The target was adenylate dimethylallyltransferase from Pantoea agglomerans pv. gypsophilae.

Target sequence: MRGNVYLLWGATTTGKTAFSVSVAKERGWSVIALDRFQGYHEISTGSGAPTNNELEKTERIYITPQRGLADGIITAKDYNYWLKSRVLSLPEGKSDFIIEGGSVSLLKEMVSDEFWADFLWEIKIFRAPSKDVFIKRAKRRITDMLHPEDGRPSIMDEVSSFFMNHKTIHPLEDIDGYRTIIDYCRCKKIGFDKLKIMTTDQEKIIISGIAEEYYAHALWQEQETPCFPHSWSRRW

Starting nanobody, numbered sequentially along the chain: QLQLVESGGGLVQAGGSMRLSCAASGTTSGYYLGWHRQAPGKQRELVAKIHGERIFYDDSVKGRFTISRDNTKNTVYLQMNSLKVEDTAVYYCAAFSIGDLEIFYWGQGTQVTVSS

Predicted starting complex, target first:
Amino acid sequence: MRGNVYLLWGATTTGKTAFSVSVAKERGWSVIALDRFQGYHEISTGSGAPTNNELEKTERIYITPQRGLADGIITAKDYNYWLKSRVLSLPEGKSDFIIEGGSVSLLKEMVSDEFWADFLWEIKIFRAPSKDVFIKRAKRRITDMLHPEDGRPSIMDEVSSFFMNHKTIHPLEDIDGYRTIIDYCRCKKIGFDKLKIMTTDQEKIIISGIAEEYYAHALWQEQETPCFPHSWSRRW
Amino acid sequence: QLQLVESGGGLVQAGGSMRLSCAASGTTSGYYLGWHRQAPGKQRELVAKIHGERIFYDDSVKGRFTISRDNTKNTVYLQMNSLKVEDTAVYYCAAFSIGDLEIFYWGQGTQVTVSS
């Protein structure tokens, strides 16, 4: 047995990140993001990476390559490889951690790998609430992404900066939140270098669009969640 | 797990029309749905794909083929008009995840044969 792993699994807006911070403080454990996007600095706000204030000095670790988003997004196979490499670099019996997120392909890769049978598992599943409750929570979170109070770039700043730095937005087109913004800008013929002049009405449309996108993704995650191995049988 | 089942293939004379259907078992939101084809001795190639307002057609089929989607029936269609002998292939329905990038499903394929 290599250690203890607490899986916190679910969609955005379900409170799993705040719960992970609470458990990390109680146990003195690090949290590893089960998310391939949050570790890329170019999209930290729109990918939903927790802020330093939200982390409350707990450690959050991202398994990402040492390359920028424009050079590609880490595959599930490479994520699992690097996660195992990190765990194997730790002393035996010191491999205790929380793993928190909602990436289905990353989870499927781990589920299919017998390496993870050597751990004692706890699992907590954060199910999406009713659509109305989900959408209300999502809109609040998205509003913060558009107007962050802590000085970090907004999701709009991230799109604009990415375009200015790389002369393309193609790597962002398939990422939740960014896809809605990019589609909106294309429909309205708004240049990605000029995202600073959104009206209140335009923002409402974008916020609602992203909230619906998040909800659709939450339903998709529930459909695609793999069966956990029997060695992972503990659930909360 | 999403399952895809194609129907509608068969034999048709050049210049004719045929409609392929692909029924999905589960929500198709979060996927690009589309059609690929593979002719004997050739690589599988994308024919058309759809997600929301985003539609793509391969240049060889533009103006002749139309992809469409009925969300209430969880079905994607490929209307093929003005068929050519070169369109002869096994046609596969496919779903590719949008947000996850690595979750995808294929149907079993349906043979389309265009005779001169």

All structures and outcomes described here were predicted by computation, and no binding was measured.

The first design made the swap p.Ile98Tyr in CDR3 of the starting nanobody, and predicted binding was stronger. Ile98 had rested against target Arg179, and the tyrosine kept that contact while adding a hydrogen bond through its own backbone. Binder Tyr31 also came against target Glu224, and binder Phe104 against target Val104. Since a backbone bond needs no particular side chain, the gain may have come from how the loop settled. This design became the template, the best so far and the basis for further swaps.

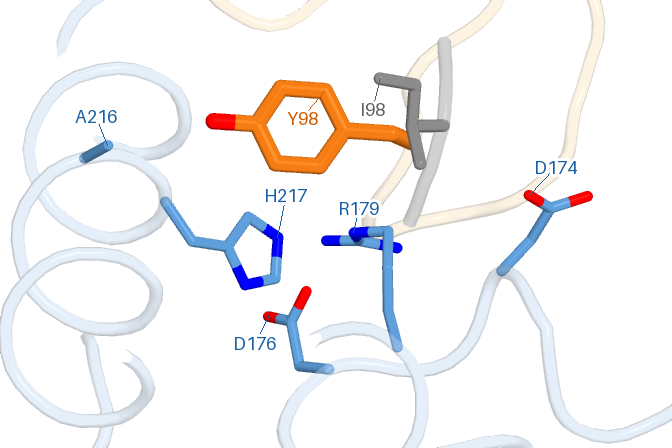
The p.Ile98Tyr swap, with the old side chain in gray, the new one in orange, and target residues including Asp176, Arg179 and His217 in blue. Here and below, any dashes link polar atoms that lie close in one sampled model; the text follows the consensus of the predictions, so the two can differ.

With p.Gly99Phe in CDR3, computed binding stayed about level with the template. Gly99 had only grazed target Phe37, Asp176 and His217, whereas the phenyl ring lay against Ala216, His217 and Trp220 on a target helix. However, the nanobody moved on the target, and its Tyr32 lost both a hydrogen bond and packing with target Asp174. That loss plausibly cancelled the benefit of the ring. The template was unchanged.

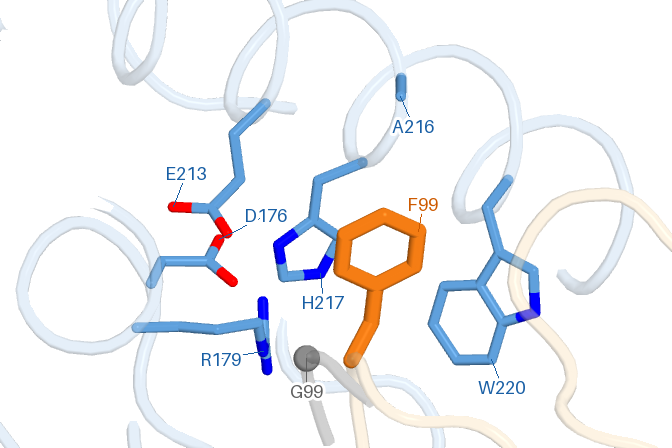
The p.Gly99Phe swap beside target Ala216, His217 and Trp220.

The CDR3 swap p.Phe104Tyr was expected to reduce affinity. Phe104 had nestled among target Val104, Ser105, Lys108 and Trp220, but the tyrosine held no lasting contact there. The salt bridge from binder Arg54 to target Asp183 also disappeared. In this template the added hydroxyl seemed hard to accommodate, and phenylalanine stayed.

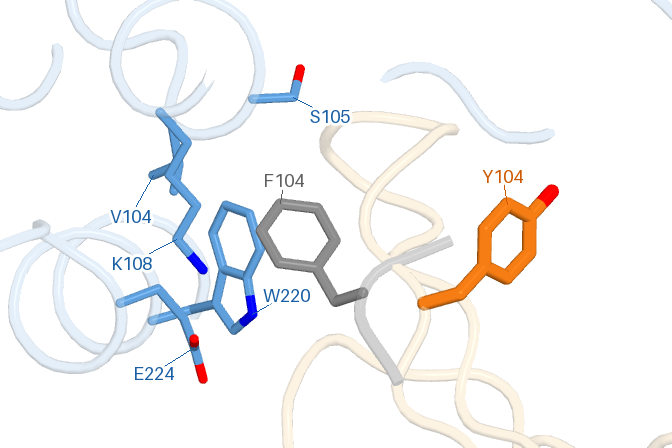
The p.Phe104Tyr swap with target Val104, Ser105, Lys108 and Trp220.

Computed binding went down with p.Glu102Asp, also in CDR3. Glu102 had formed a salt bridge with target Arg36 and lain against both that residue and Ser105. Aspartate kept the bridge and the Ser105 contact and bonded to the backbone of target Ala76, but no longer packed against Arg36. The charge was the same, so the shorter reach was a likely cause. The swap was dropped.

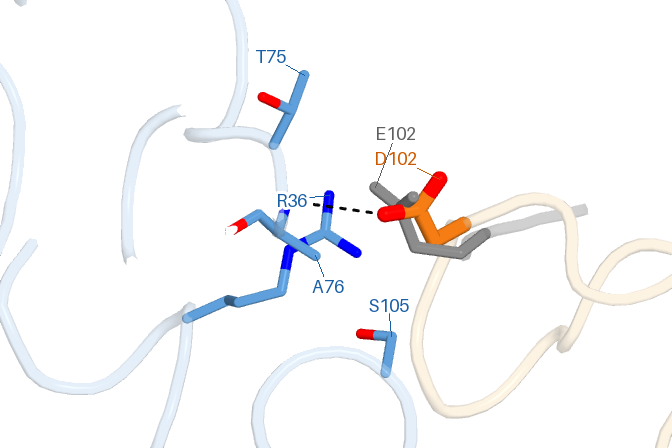
The p.Glu102Asp swap near target Arg36, Thr75, Ala76 and Ser105.

A design combining p.Phe56Lys + p.Tyr98Ile + p.Gly99Phe + p.Ile103Val was expected to enhance affinity. In CDR2, Phe56 had touched target His170, while Lys56 had no regular partner. In CDR3, the restored Ile98 kept the backbone hydrogen bond to target Arg179, showing that this bond did not require tyrosine. Phe99 covered target Ala216, His217 and Trp220, and Val103 met target Val104 and Trp220, where the template's Ile103 had made no lasting contact.

More nonpolar surface buried around target Trp220 could explain the gain. Still, p.Gly99Phe alone had been neutral, and no single swap could be credited. All four were carried forward in the new template.

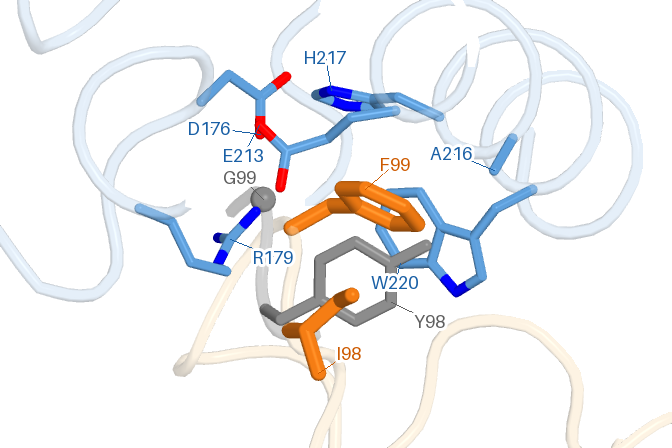
The p.Gly99Phe and p.Tyr98Ile swaps with target Arg179, Ala216, His217 and Trp220.

On this template, p.Glu102Asp probably weakened predicted binding. Both acids formed a salt bridge with target Arg36 and a hydrogen bond to the backbone of target Ala76, but the packing moved from target Thr75 to Ala76. Binder Thr27 lost touch with target Gln223, while binder Arg54 gained a salt bridge to target Glu173. These mixed changes did not clearly explain the result, and glutamate was retained.

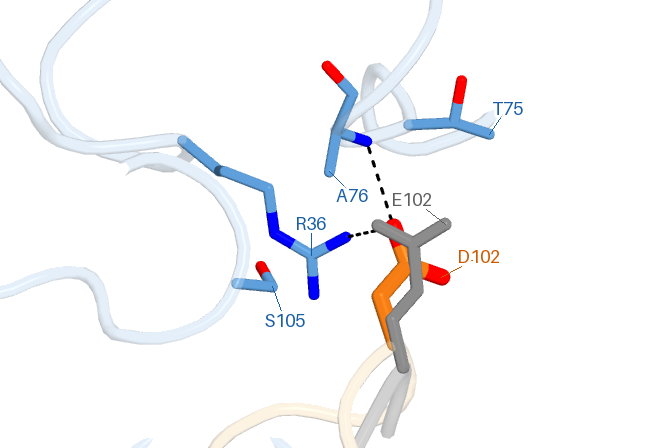
Target Arg36, Thr75 and Ala76 around the p.Glu102Asp swap.

In CDR1, p.Gly30Asn made computed binding go up. Glycine had scarcely reached target Trp220, and asparagine supplied a side chain to lean on it. Elsewhere, binder Tyr32 regained its packing against target Asp174, and binder Lys56 formed salt bridges with target Glu173 and Asp174. The benefit may therefore have come both from the local contact and from a better fit against the acidic patch. This design became the template.

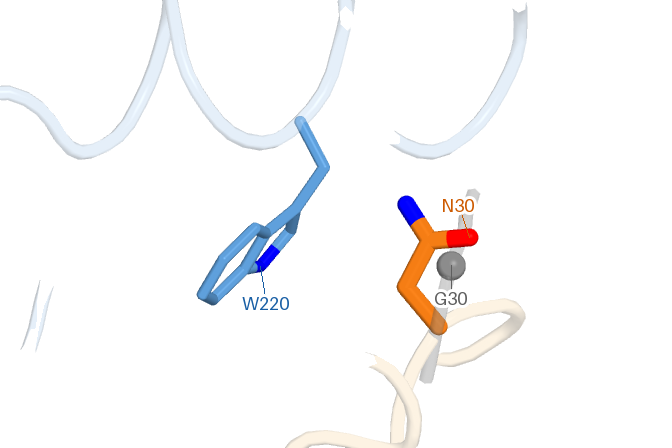
The p.Gly30Asn swap next to target Trp220.

The CDR3 swap p.Phe99His left predicted binding essentially unchanged. Histidine lay against target Ala216, His217 and Trp220 just as phenylalanine had, and binder Asp100 gained a hydrogen bond to target Ser103. The site appeared to accept a flat ring even when it was smaller and more polar. The template kept Phe99.

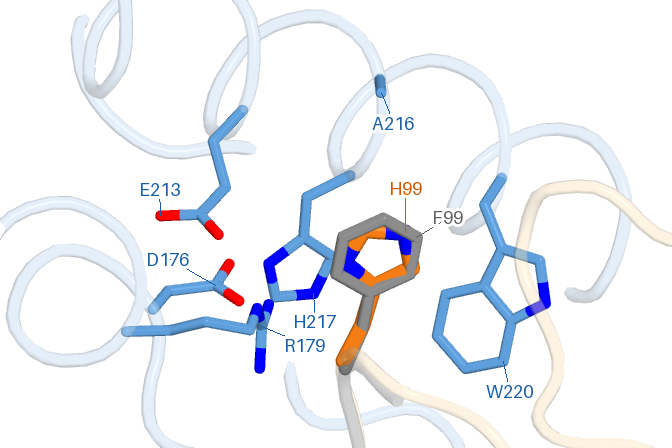
The p.Phe99His swap with target Ala216, His217 and Trp220.

For p.Gly52Asn + p.Lys56Tyr + p.Phe99His + p.Glu102Asp, computed binding was about the same as for the template. In CDR2, position 52 engaged the target neither before nor after, and Tyr56 traded the lysine's salt bridges for contact with target His170 and a hydrogen bond to target Glu173. In CDR3, His99 left target Ala216, stayed against His217 and Trp220, and bonded to Asp176. Asp102 kept only its contact with target Ser105, and both it and binder Asp100 lost their salt bridges to target Arg36. The new hydrogen bonds may have offset the lost charge pairs, though the individual effects could not be separated. None of these swaps was kept.

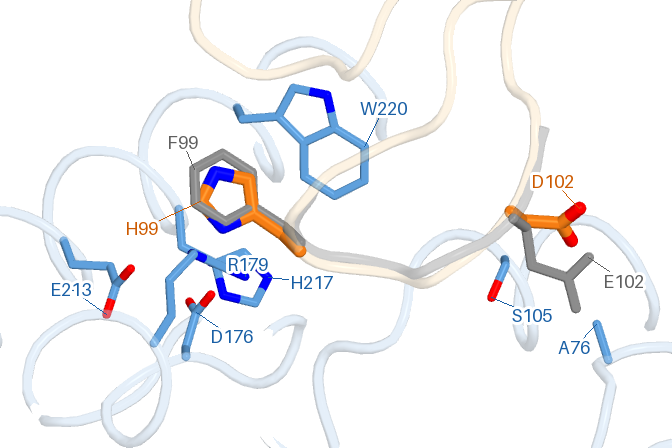
The p.Phe99His and p.Glu102Asp swaps with target Ser105, Asp176, His217 and Trp220.

With p.Arg54His + p.Ile98Ser + p.Phe99Arg + p.Asp100Leu, predicted binding was much weaker. The nanobody could not be placed reliably on the target, so only the old contacts offered clues. In CDR3, Asp100 had formed a salt bridge with target Arg36 and hydrogen bonds to target Ser105 and the backbone of Val104 and Ser105, none of which a leucine side chain could supply. The design also removed the Phe99 ring and the CDR2 salt bridge from Arg54 to target Asp183, while Ile98 had bonded only through its backbone. Losing the Asp100 network was a plausible cause, but it was not tested alone. The template stood.

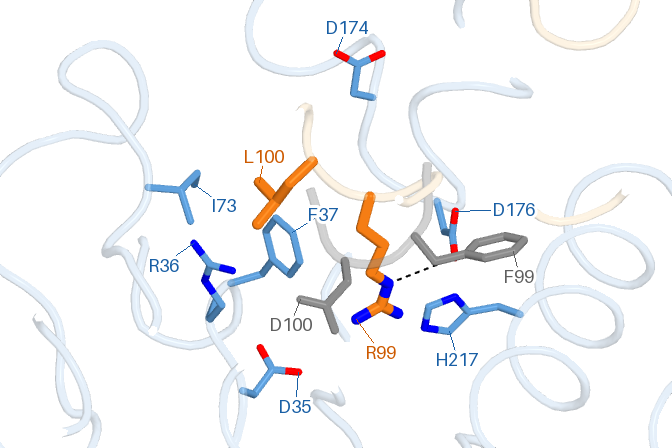
The p.Phe99Arg and p.Asp100Leu swaps with target Arg36, Phe37, Asp174, Asp176 and His217.

The CDR1 swap p.Tyr32Asn was expected to reduce affinity sharply. Tyr32 had both pressed against target Asp174 and hydrogen-bonded to it, and the shorter asparagine did neither. Binder His51 took up contact with Asp174, but the salt bridges from binder Lys56 to target Glu173 and Asp174 vanished, as did that from binder Arg54 to target Asp183. This suggested that the tyrosine also helped to position CDR2 against its acidic partners. Tyr32 was retained.

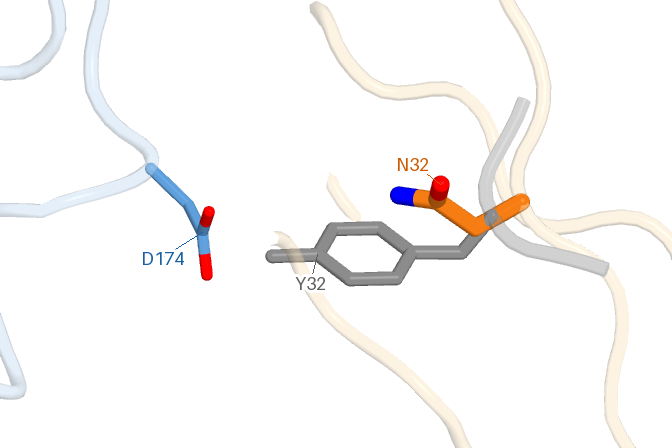
The p.Tyr32Asn swap beside target Asp174.

When p.Phe104Tyr was made on the current template, computed binding hardly moved. The tyrosine kept the phenylalanine's contacts with target Val104, Ser105, Lys108 and Trp220, reached Glu224, and bonded to the backbone of Ser105. The same swap had earlier cost the ring its seat, so tolerance of the hydroxyl seemed to depend on the rest of the binder. The added bond may only have repaid the cost of taking a polar group out of water. Phe104 remained.

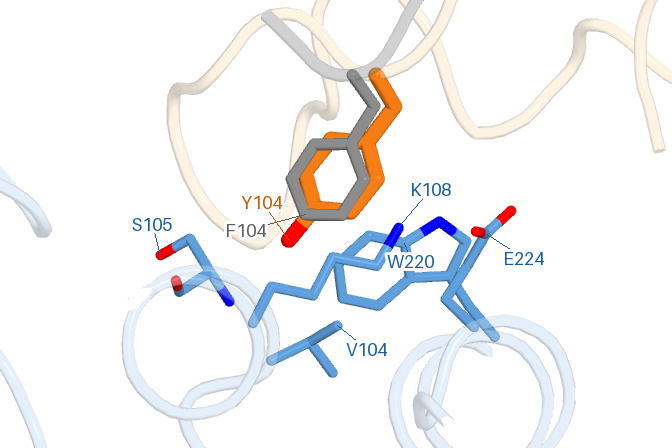
Target Val104, Ser105, Lys108, Trp220 and Glu224 around the p.Phe104Tyr swap.

In CDR2, p.Arg54Asn gave weaker predicted binding. Arg54 had paired with target Asp183, lain along target Glu173 and bonded to its backbone, whereas asparagine found no consistent partner. The arginine had also sat close to the like charges of target Arg179 and Arg186, but its contacts apparently outweighed that repulsion. The swap was not adopted.

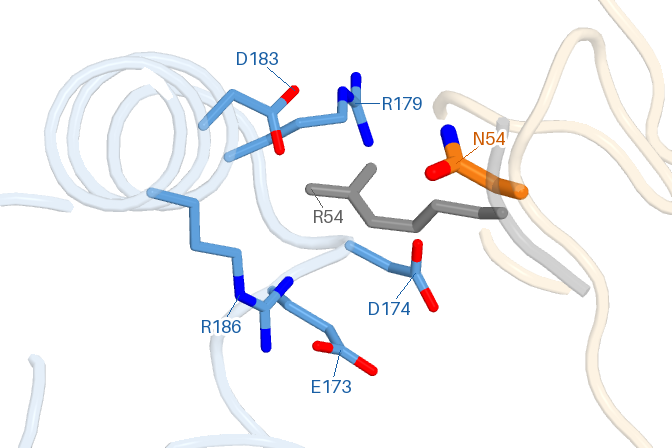
The p.Arg54Asn swap with target Glu173, Arg179, Asp183 and Arg186.

The design p.Arg54Tyr + p.Leu101Lys + p.Glu102Tyr + p.Tyr105His sent computed binding far down. Tyr54 made none of the arginine's contacts. In CDR3, Lys101 lost the leucine's hold on target Phe37 and Asp174, Tyr102 touched target Arg36 but could not form a salt bridge, and His105 kept the hydrogen bond to target Glu224 without the packing. The nanobody sat differently, with its Asn30 parted from target Trp220 and its Tyr32 from target Asp174. Several losses probably added up, and the template was left as it was.

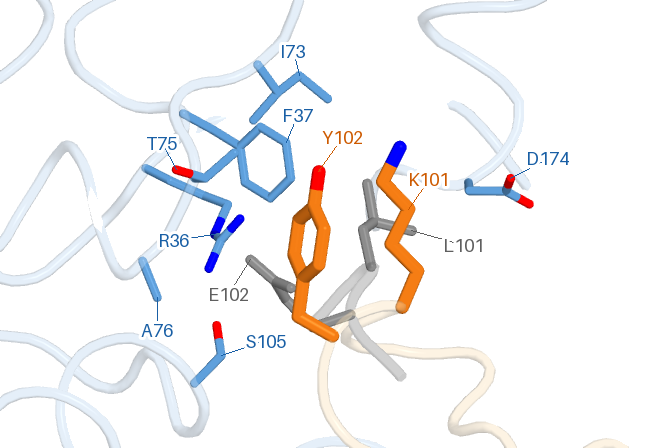
The p.Glu102Tyr and p.Leu101Lys swaps with target Arg36, Phe37, Ser105 and Asp174.

The best design overall carried p.Gly30Asn + p.Phe56Lys + p.Gly99Phe + p.Ile103Val relative to the start, with position 98 back at isoleucine. Its predicted binding was far stronger than that of the starting nanobody, and its interface was modelled with confidence.

Final sequence: QLQLVESGGGLVQAGGSMRLSCAASGTTSNYYLGWHRQAPGKQRELVAKIHGERIKYDDSVKGRFTISRDNTKNTVYLQMNSLKVEDTAVYYCAAFSIFDLEVFYWGQGTQVTVSS

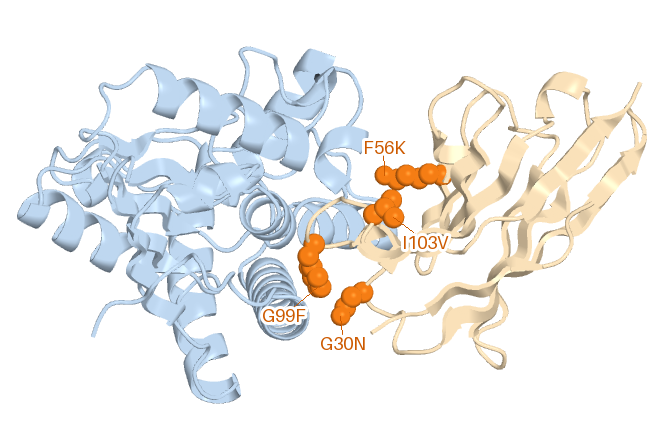
The whole final complex, with the target in pale blue, the binder in pale orange, and the side chains that differ from the start as orange spheres.

Taken together, the predictions favored a binder that surrounded target Trp220 and matched the charged patches elsewhere in the site. Around the tryptophan, that meant asparagine over glycine at binder position 30, a flat ring such as phenylalanine or histidine at 99, and phenylalanine as the safer choice at 104. Binder Tyr31 and Tyr105 supplied hydrogen bonds to target Glu224, though neither was varied alone.

Facing target Glu173, Asp174 and Asp183, the predictions favored long side chains able to donate hydrogen bonds: tyrosine at binder position 32, arginine at 54 and lysine at 56, where tyrosine was tolerated in one combination. Facing target Arg36 and Ser105, they favored the acids Asp100 and Glu102, with nonpolar Leu101 between them against target Phe37, although the evidence for positions 100 and 101 came only from combined swaps. The changes to avoid were asparagine at 32 or 54, shortening Glu102 on its own, and replacing several charged and nonpolar anchors at once.